Engineer: The target is a rhodanese-like domain-containing protein from Actinomycetes: MRVLSLSGSAVENRPVAPWRAHPVRDAWIELDALRGIDCSAGNLVCALPPAAFWGTEPTRYTRRGHIPGSVNVPARELFSDDGLIRPPAEIAQRYRDAGTDLGREVILYCGGGISATVNALALAAAGVENVRVYDGSLEEWSADPTLPLLVGYSEGGRR

The starting design is a 63-residue minibinder: MRRIRILVVGKQRTPDGERVKRVAIRYRREMFIGRVDDDVSVSEVIELFFGNRDFEVVDPEDI

How does it sit?

Analyst: All structures and binding outcomes here are computed, not measured. The binder's third strand forms backbone hydrogen bonds with a target loop at R20, H22 and V24. Binder V23, I25, V36, V45 and F49 surround target W19, while binder V8 and A24 rest on the target helix bearing L121. Binder R26 and R29 form salt bridges with target D135 and E30.

Engineer: What do E44D, L48V and F49L do in the binder's helix? Only F49 has a steady partner, target W19.

Analyst: Predicted binding is essentially unchanged, so the parent sequence stays. L49 still meets target W19, V48 reaches target P18, and binder Q12 gains a hydrogen bond to the backbone of target R86. Position 49 may not need an aromatic ring.

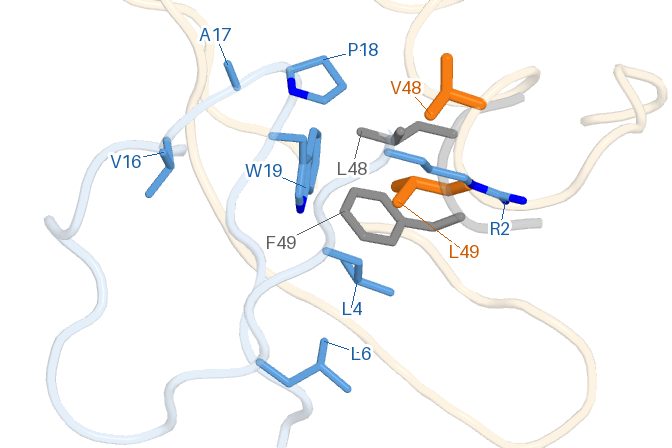
F49L and L48V near target P18 and W19, with old side chains gray, new ones orange and target residues blue. Throughout, dashed lines are the polar contacts of just the one model drawn; only those that persist from model to model count as bonds in the text.

Engineer: How about R2K, M31R and D37H? Binder R2 grazes target D135, D37 has no steady contact, and M31 lies against target V24, A27 and W28.

Analyst: Predicted affinity falls sharply, and no reliable pose emerges. Putting a charge into methionine's hydrophobic site is a plausible cause, but the mutations aren't separated.

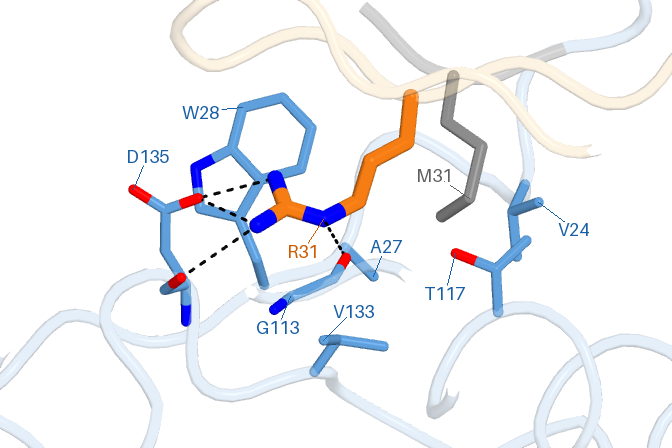
M31R with target V24, A27 and W28.

Engineer: And V23E alone, where the second strand touches target W19?

Analyst: Predicted binding is greatly reduced, with no dependable placement of the binder. A carboxylate probably suits the nonpolar cluster around the tryptophan poorly, since burying it means stripping away water.

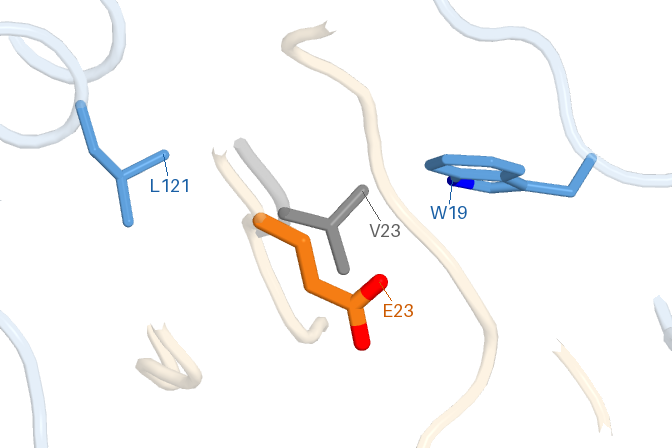
V23E with target W19 and L121.

Engineer: Take R22F, R26M and F32I. Binder R22 touches target I85, L121 and A125, R26 meets target W28 and D135, and F32 rests on target P23.

Analyst: There is a large fall in predicted affinity, and the pose is uncertain. Methionine cannot keep the salt bridge to target D135, though either other mutation could also contribute.

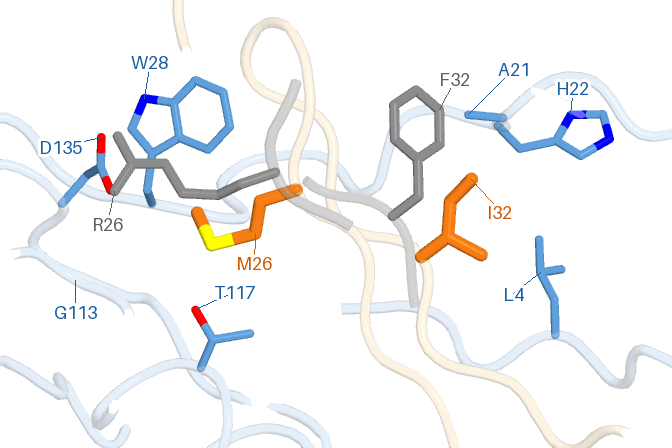
R26M and F32I with target H22, W28 and D135.

Engineer: What about A24T, F49E and P60D? The original residues contact target L121, W19 and F79, respectively.

Analyst: Predicted affinity falls steeply, leaving no trustworthy pose. Three nonpolar contacts become polar or charged at once, which likely matters, but none can be singled out.

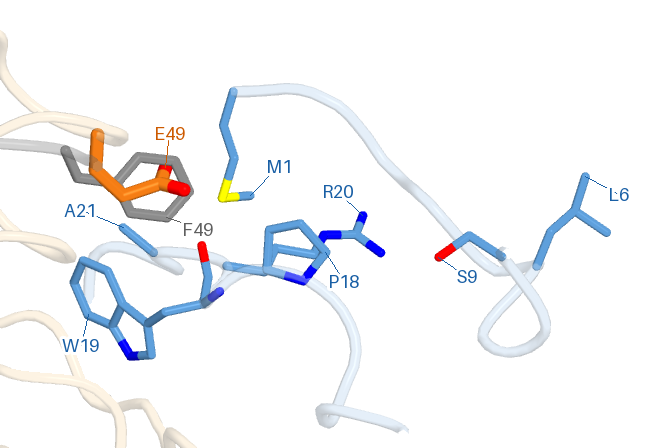
F49E with target P18, W19 and R20.

Engineer: P15K changes a binder loop residue with no steady target contact. What happens?

Analyst: Predicted binding is reduced. The lysine finds no partner either, and the binder shifts. Contacts don't explain this; perhaps proline's rigidity helps shape the loop.

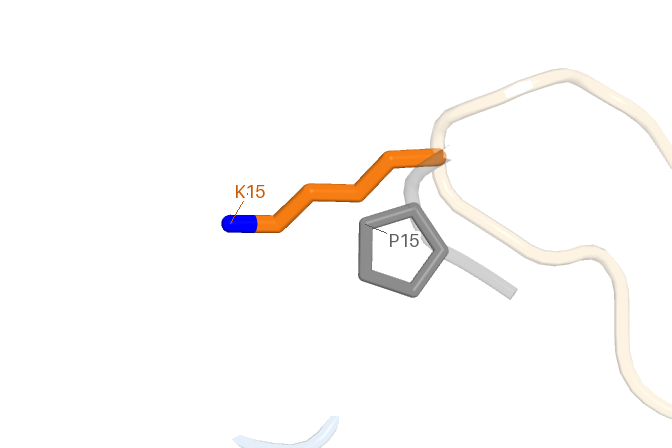
P15K, with no target residue close enough to draw.

Engineer: How do V8A, L48Y and F49Y fare? Binder V8 sits on target T117, V118 and L121, L48 lacks a steady partner, and F49 meets target W19.

Analyst: Predicted affinity falls. A8 keeps only target V118, while Y48 reaches target M1 and V16, and Y49 touches target P18 and W19. The pose moves, losing the backbone bonds to target R20 and H22. Both the smaller alanine and the bulkier tyrosines could be responsible.

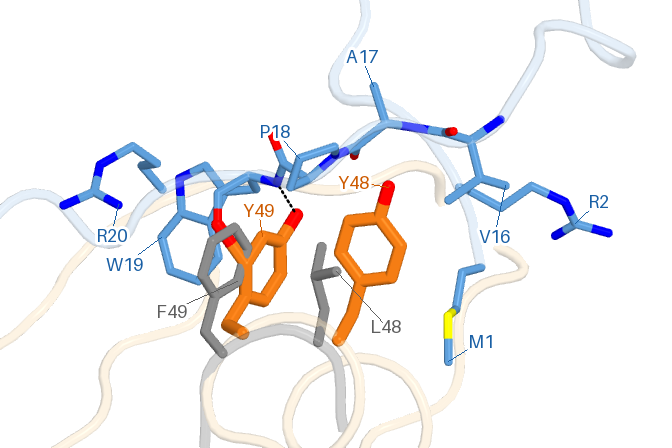
F49Y and L48Y with target M1, V16, P18 and W19.

Engineer: And L48F by itself, at that same unengaged helix position?

Analyst: This variant's predicted binding is reduced. F48 reaches target M1, but the binder shifts: its V23 and I25 leave target W19, and the backbone bond to target H22 goes. Since valine was tolerated in combination and both aromatic variants move the pose, a ring here may be too bulky.

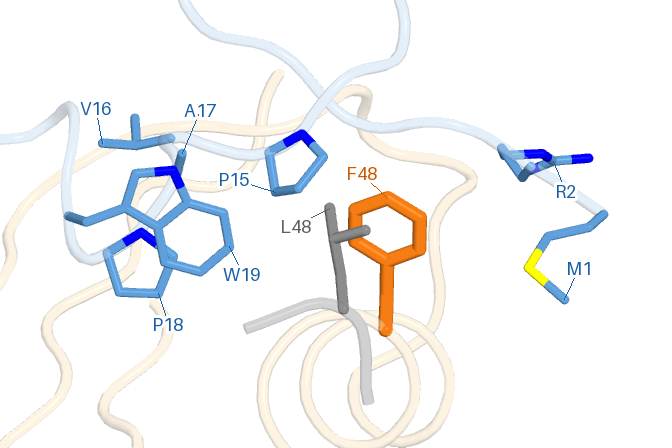
L48F with target M1, P18 and W19.

Engineer: Consider I6V, R26Q and R35W. Binder I6 brushes target I114, R26 pairs with target D135, and R35 shares a backbone bond with target R20.

Analyst: Predicted binding is much reduced, and the complex has no convincing arrangement. Losing the charge at binder position 26 is again a suspect, though it isn't isolated.

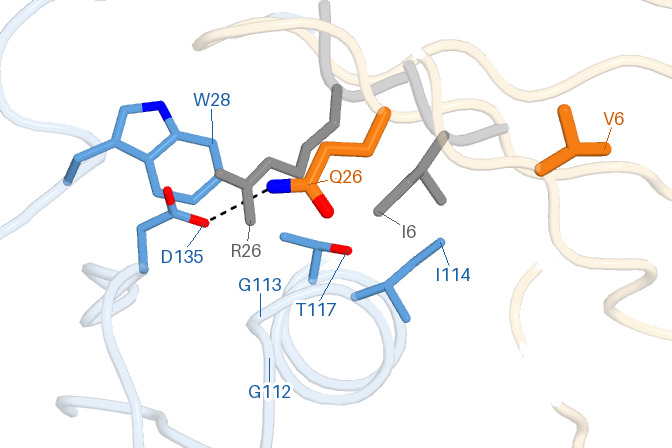
R26Q and I6V with target W28, I114 and D135.

Engineer: What of binder Q12D, E30R and E61R? Q12 touches target I85, binder E30 skims target W28, and E61 makes a backbone hydrogen bond to target R76.

Analyst: Predicted affinity rises, and all three enter the parent sequence. Loop residue R61 keeps that bond and lies against target R76, D81, D82 and G83. D12 still touches target I85, and R30 stays peripheral. Binder K11 gains a backbone bond to target G83, although R29 loses its salt bridge. Arginine plausibly suits the acidic target loop better than glutamate, but the gain belongs to the set.

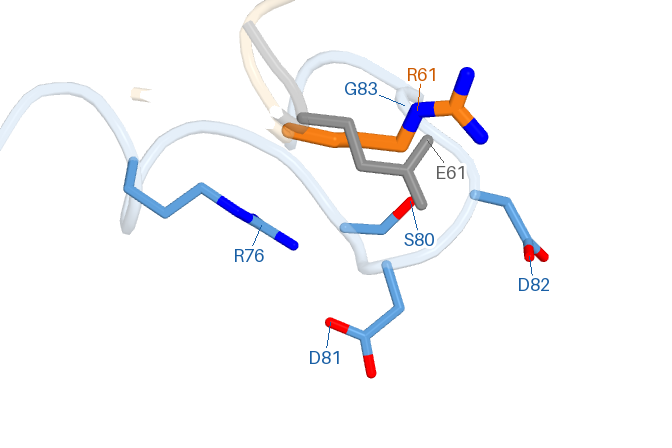
E61R with target R76, D81, D82 and G83.

Engineer: On that parent sequence, what does R22E do? This second-strand arginine now touches target I85 and A125.

Analyst: Predicted affinity falls a long way. E22 still contacts target I85 and meets L121, so packing alone hardly explains it. An extra negative charge may be unfavorable near the target loop carrying D81 and D82.

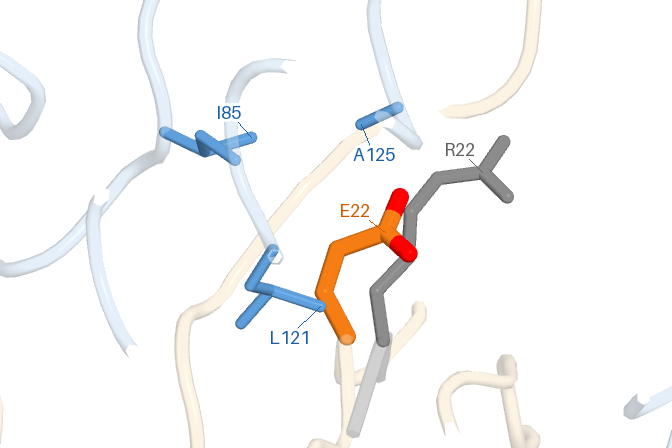
R22E with target I85, L121 and A125.

Engineer: And R26K? Here binder R26 lies against target W28 and T117, hydrogen-bonds to the G113 backbone and pairs with D135.

Analyst: Predicted binding is sharply reduced. Lysine keeps target W28 and the salt bridge but loses G113 and T117, and binder M31 and I33 stop packing against target V24. Charge alone seems insufficient; arginine's flat tip can donate hydrogen bonds in several directions.

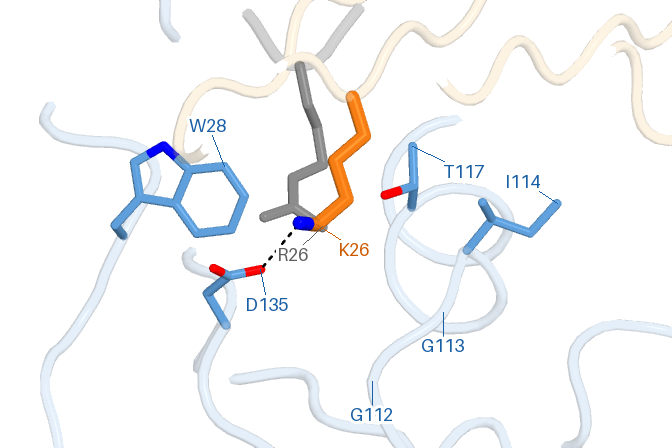
R26K with target W28, G113, T117 and D135.

Engineer: What about D37Y, in the third strand? The aspartate currently rests against target R2.

Analyst: The fall in predicted affinity is large, and the binder can't be placed with confidence. A bulky neutral ring probably substitutes poorly for a small acid beside that arginine.

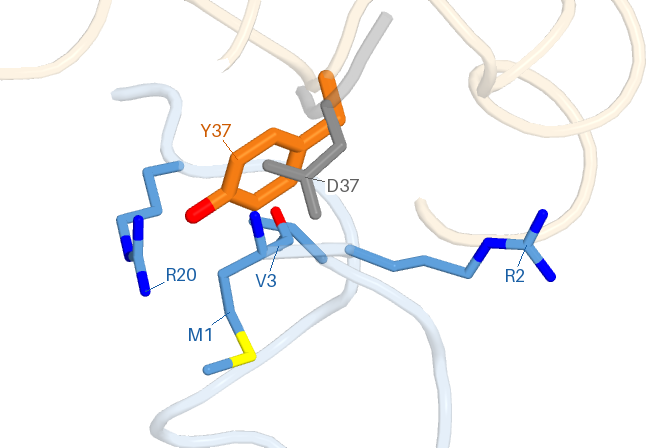
D37Y laid onto the parent sequence's pose, with target M1, R2 and R20.

Engineer: How about G10V, E18Y and V36L? Binder G10 lightly touches target F79, G83, I85 and L121, E18 has no steady partner, and V36 meets target W19.

Analyst: Predicted binding is reduced. V10 settles against target F79, I85 and L121, but Y18 adds no contact, L36 leaves target W19, and binder K11 loses its bond to target G83. Those losses may outweigh the added packing.

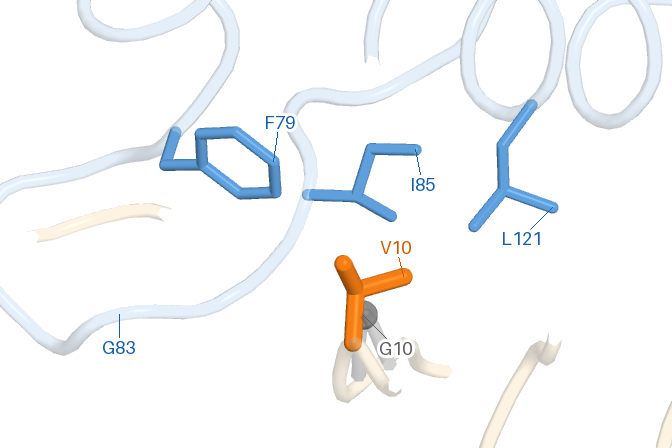
G10V with target F79, G83, I85 and L121.

Engineer: What does R26Y do in the site formed by target W28, G113, T117 and D135?

Analyst: Predicted affinity falls heavily, without a credible pose. Tyrosine cannot form the salt bridge, and every replacement at this position is consistent with a need for both arginine's charge and its shape.

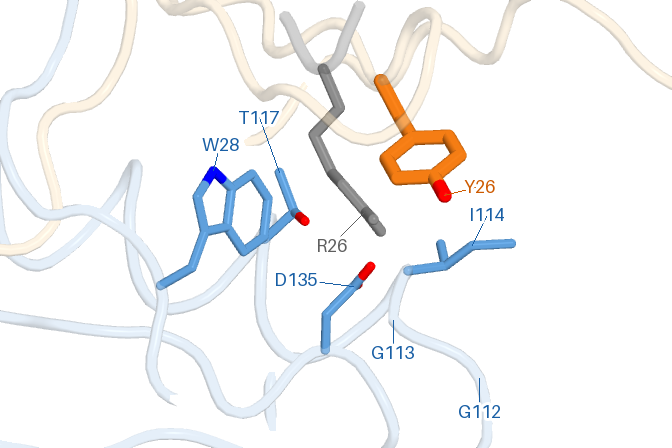
R26Y laid onto the parent sequence's pose, with target W28, G113 and D135.

Engineer: And D37K, replacing the aspartate beside target R2?

Analyst: It reduces predicted binding. Lysine makes no steady contact, possibly because target R2 repels it. Its flexibility may let it swing clear, which could explain why it costs less than tyrosine.

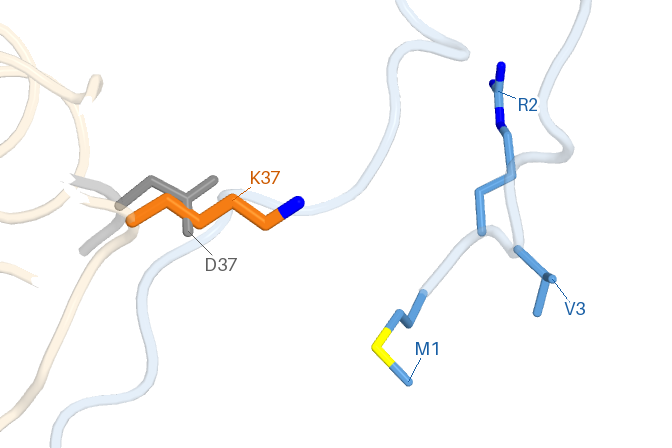
D37K with target M1, R2 and V3.

Engineer: What happens with I33Y? This third-strand isoleucine touches target V24 and A124 and shares a backbone bond with target H22.

Analyst: Predicted binding is improved, and the mutation is kept. Y33 retains target V24 and A124 and adds A120, although the H22 bond goes. Binder R29 regains its salt bridge with target E30, and M31 trades packing against target V24 for T117. The ring probably covers the small alanines of the target helix more fully.

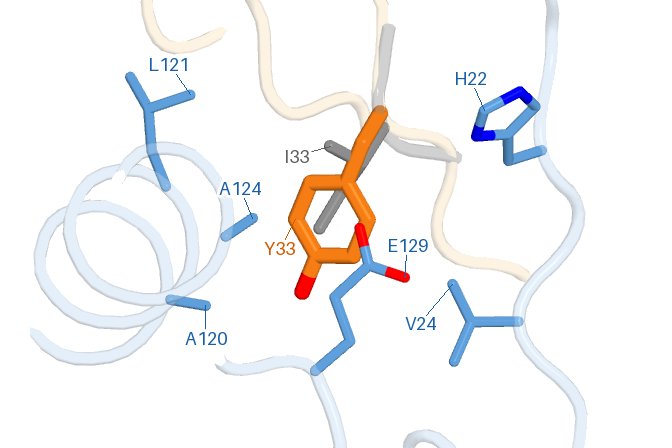
I33Y with target H22, V24, A120 and A124.

Engineer: Which design comes out best overall?

Analyst: The one carrying Q12D, E30R, I33Y and E61R, with a confidently modelled interface and predicted binding greatly improved over the start: MRRIRILVVGKDRTPDGERVKRVAIRYRRRMFYGRVDDDVSVSEVIELFFGNRDFEVVDPRDI

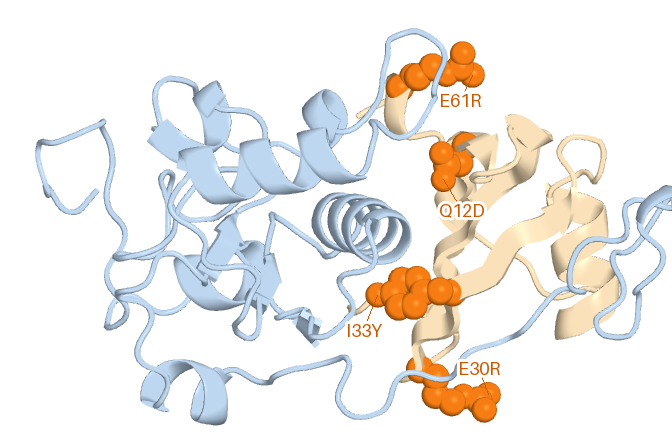
The final complex, with the target pale blue, the binder pale orange and side chains that differ from the start as orange spheres.

Engineer: So what does this target want from a binder?

Analyst: The predictions favor arginine at binder position 26, against target W28 and D135, arginine at 22 near target I85, and aspartate at 37 beside target R2. They favor nonpolar side chains at binder 23, 25, 36 and 49 around target W19, and tyrosine at 33 over target A120 and A124. With support only from combined mutations, they also favor valine at binder 8, methionine at 31, and arginine at 61 facing target D81 and D82.

They disfavor acids at binder 22 and 23, aromatic rings at 48, and trading the proline at 15 for lysine. New contacts tend not to help predicted binding when they come at the expense of the cluster around target W19.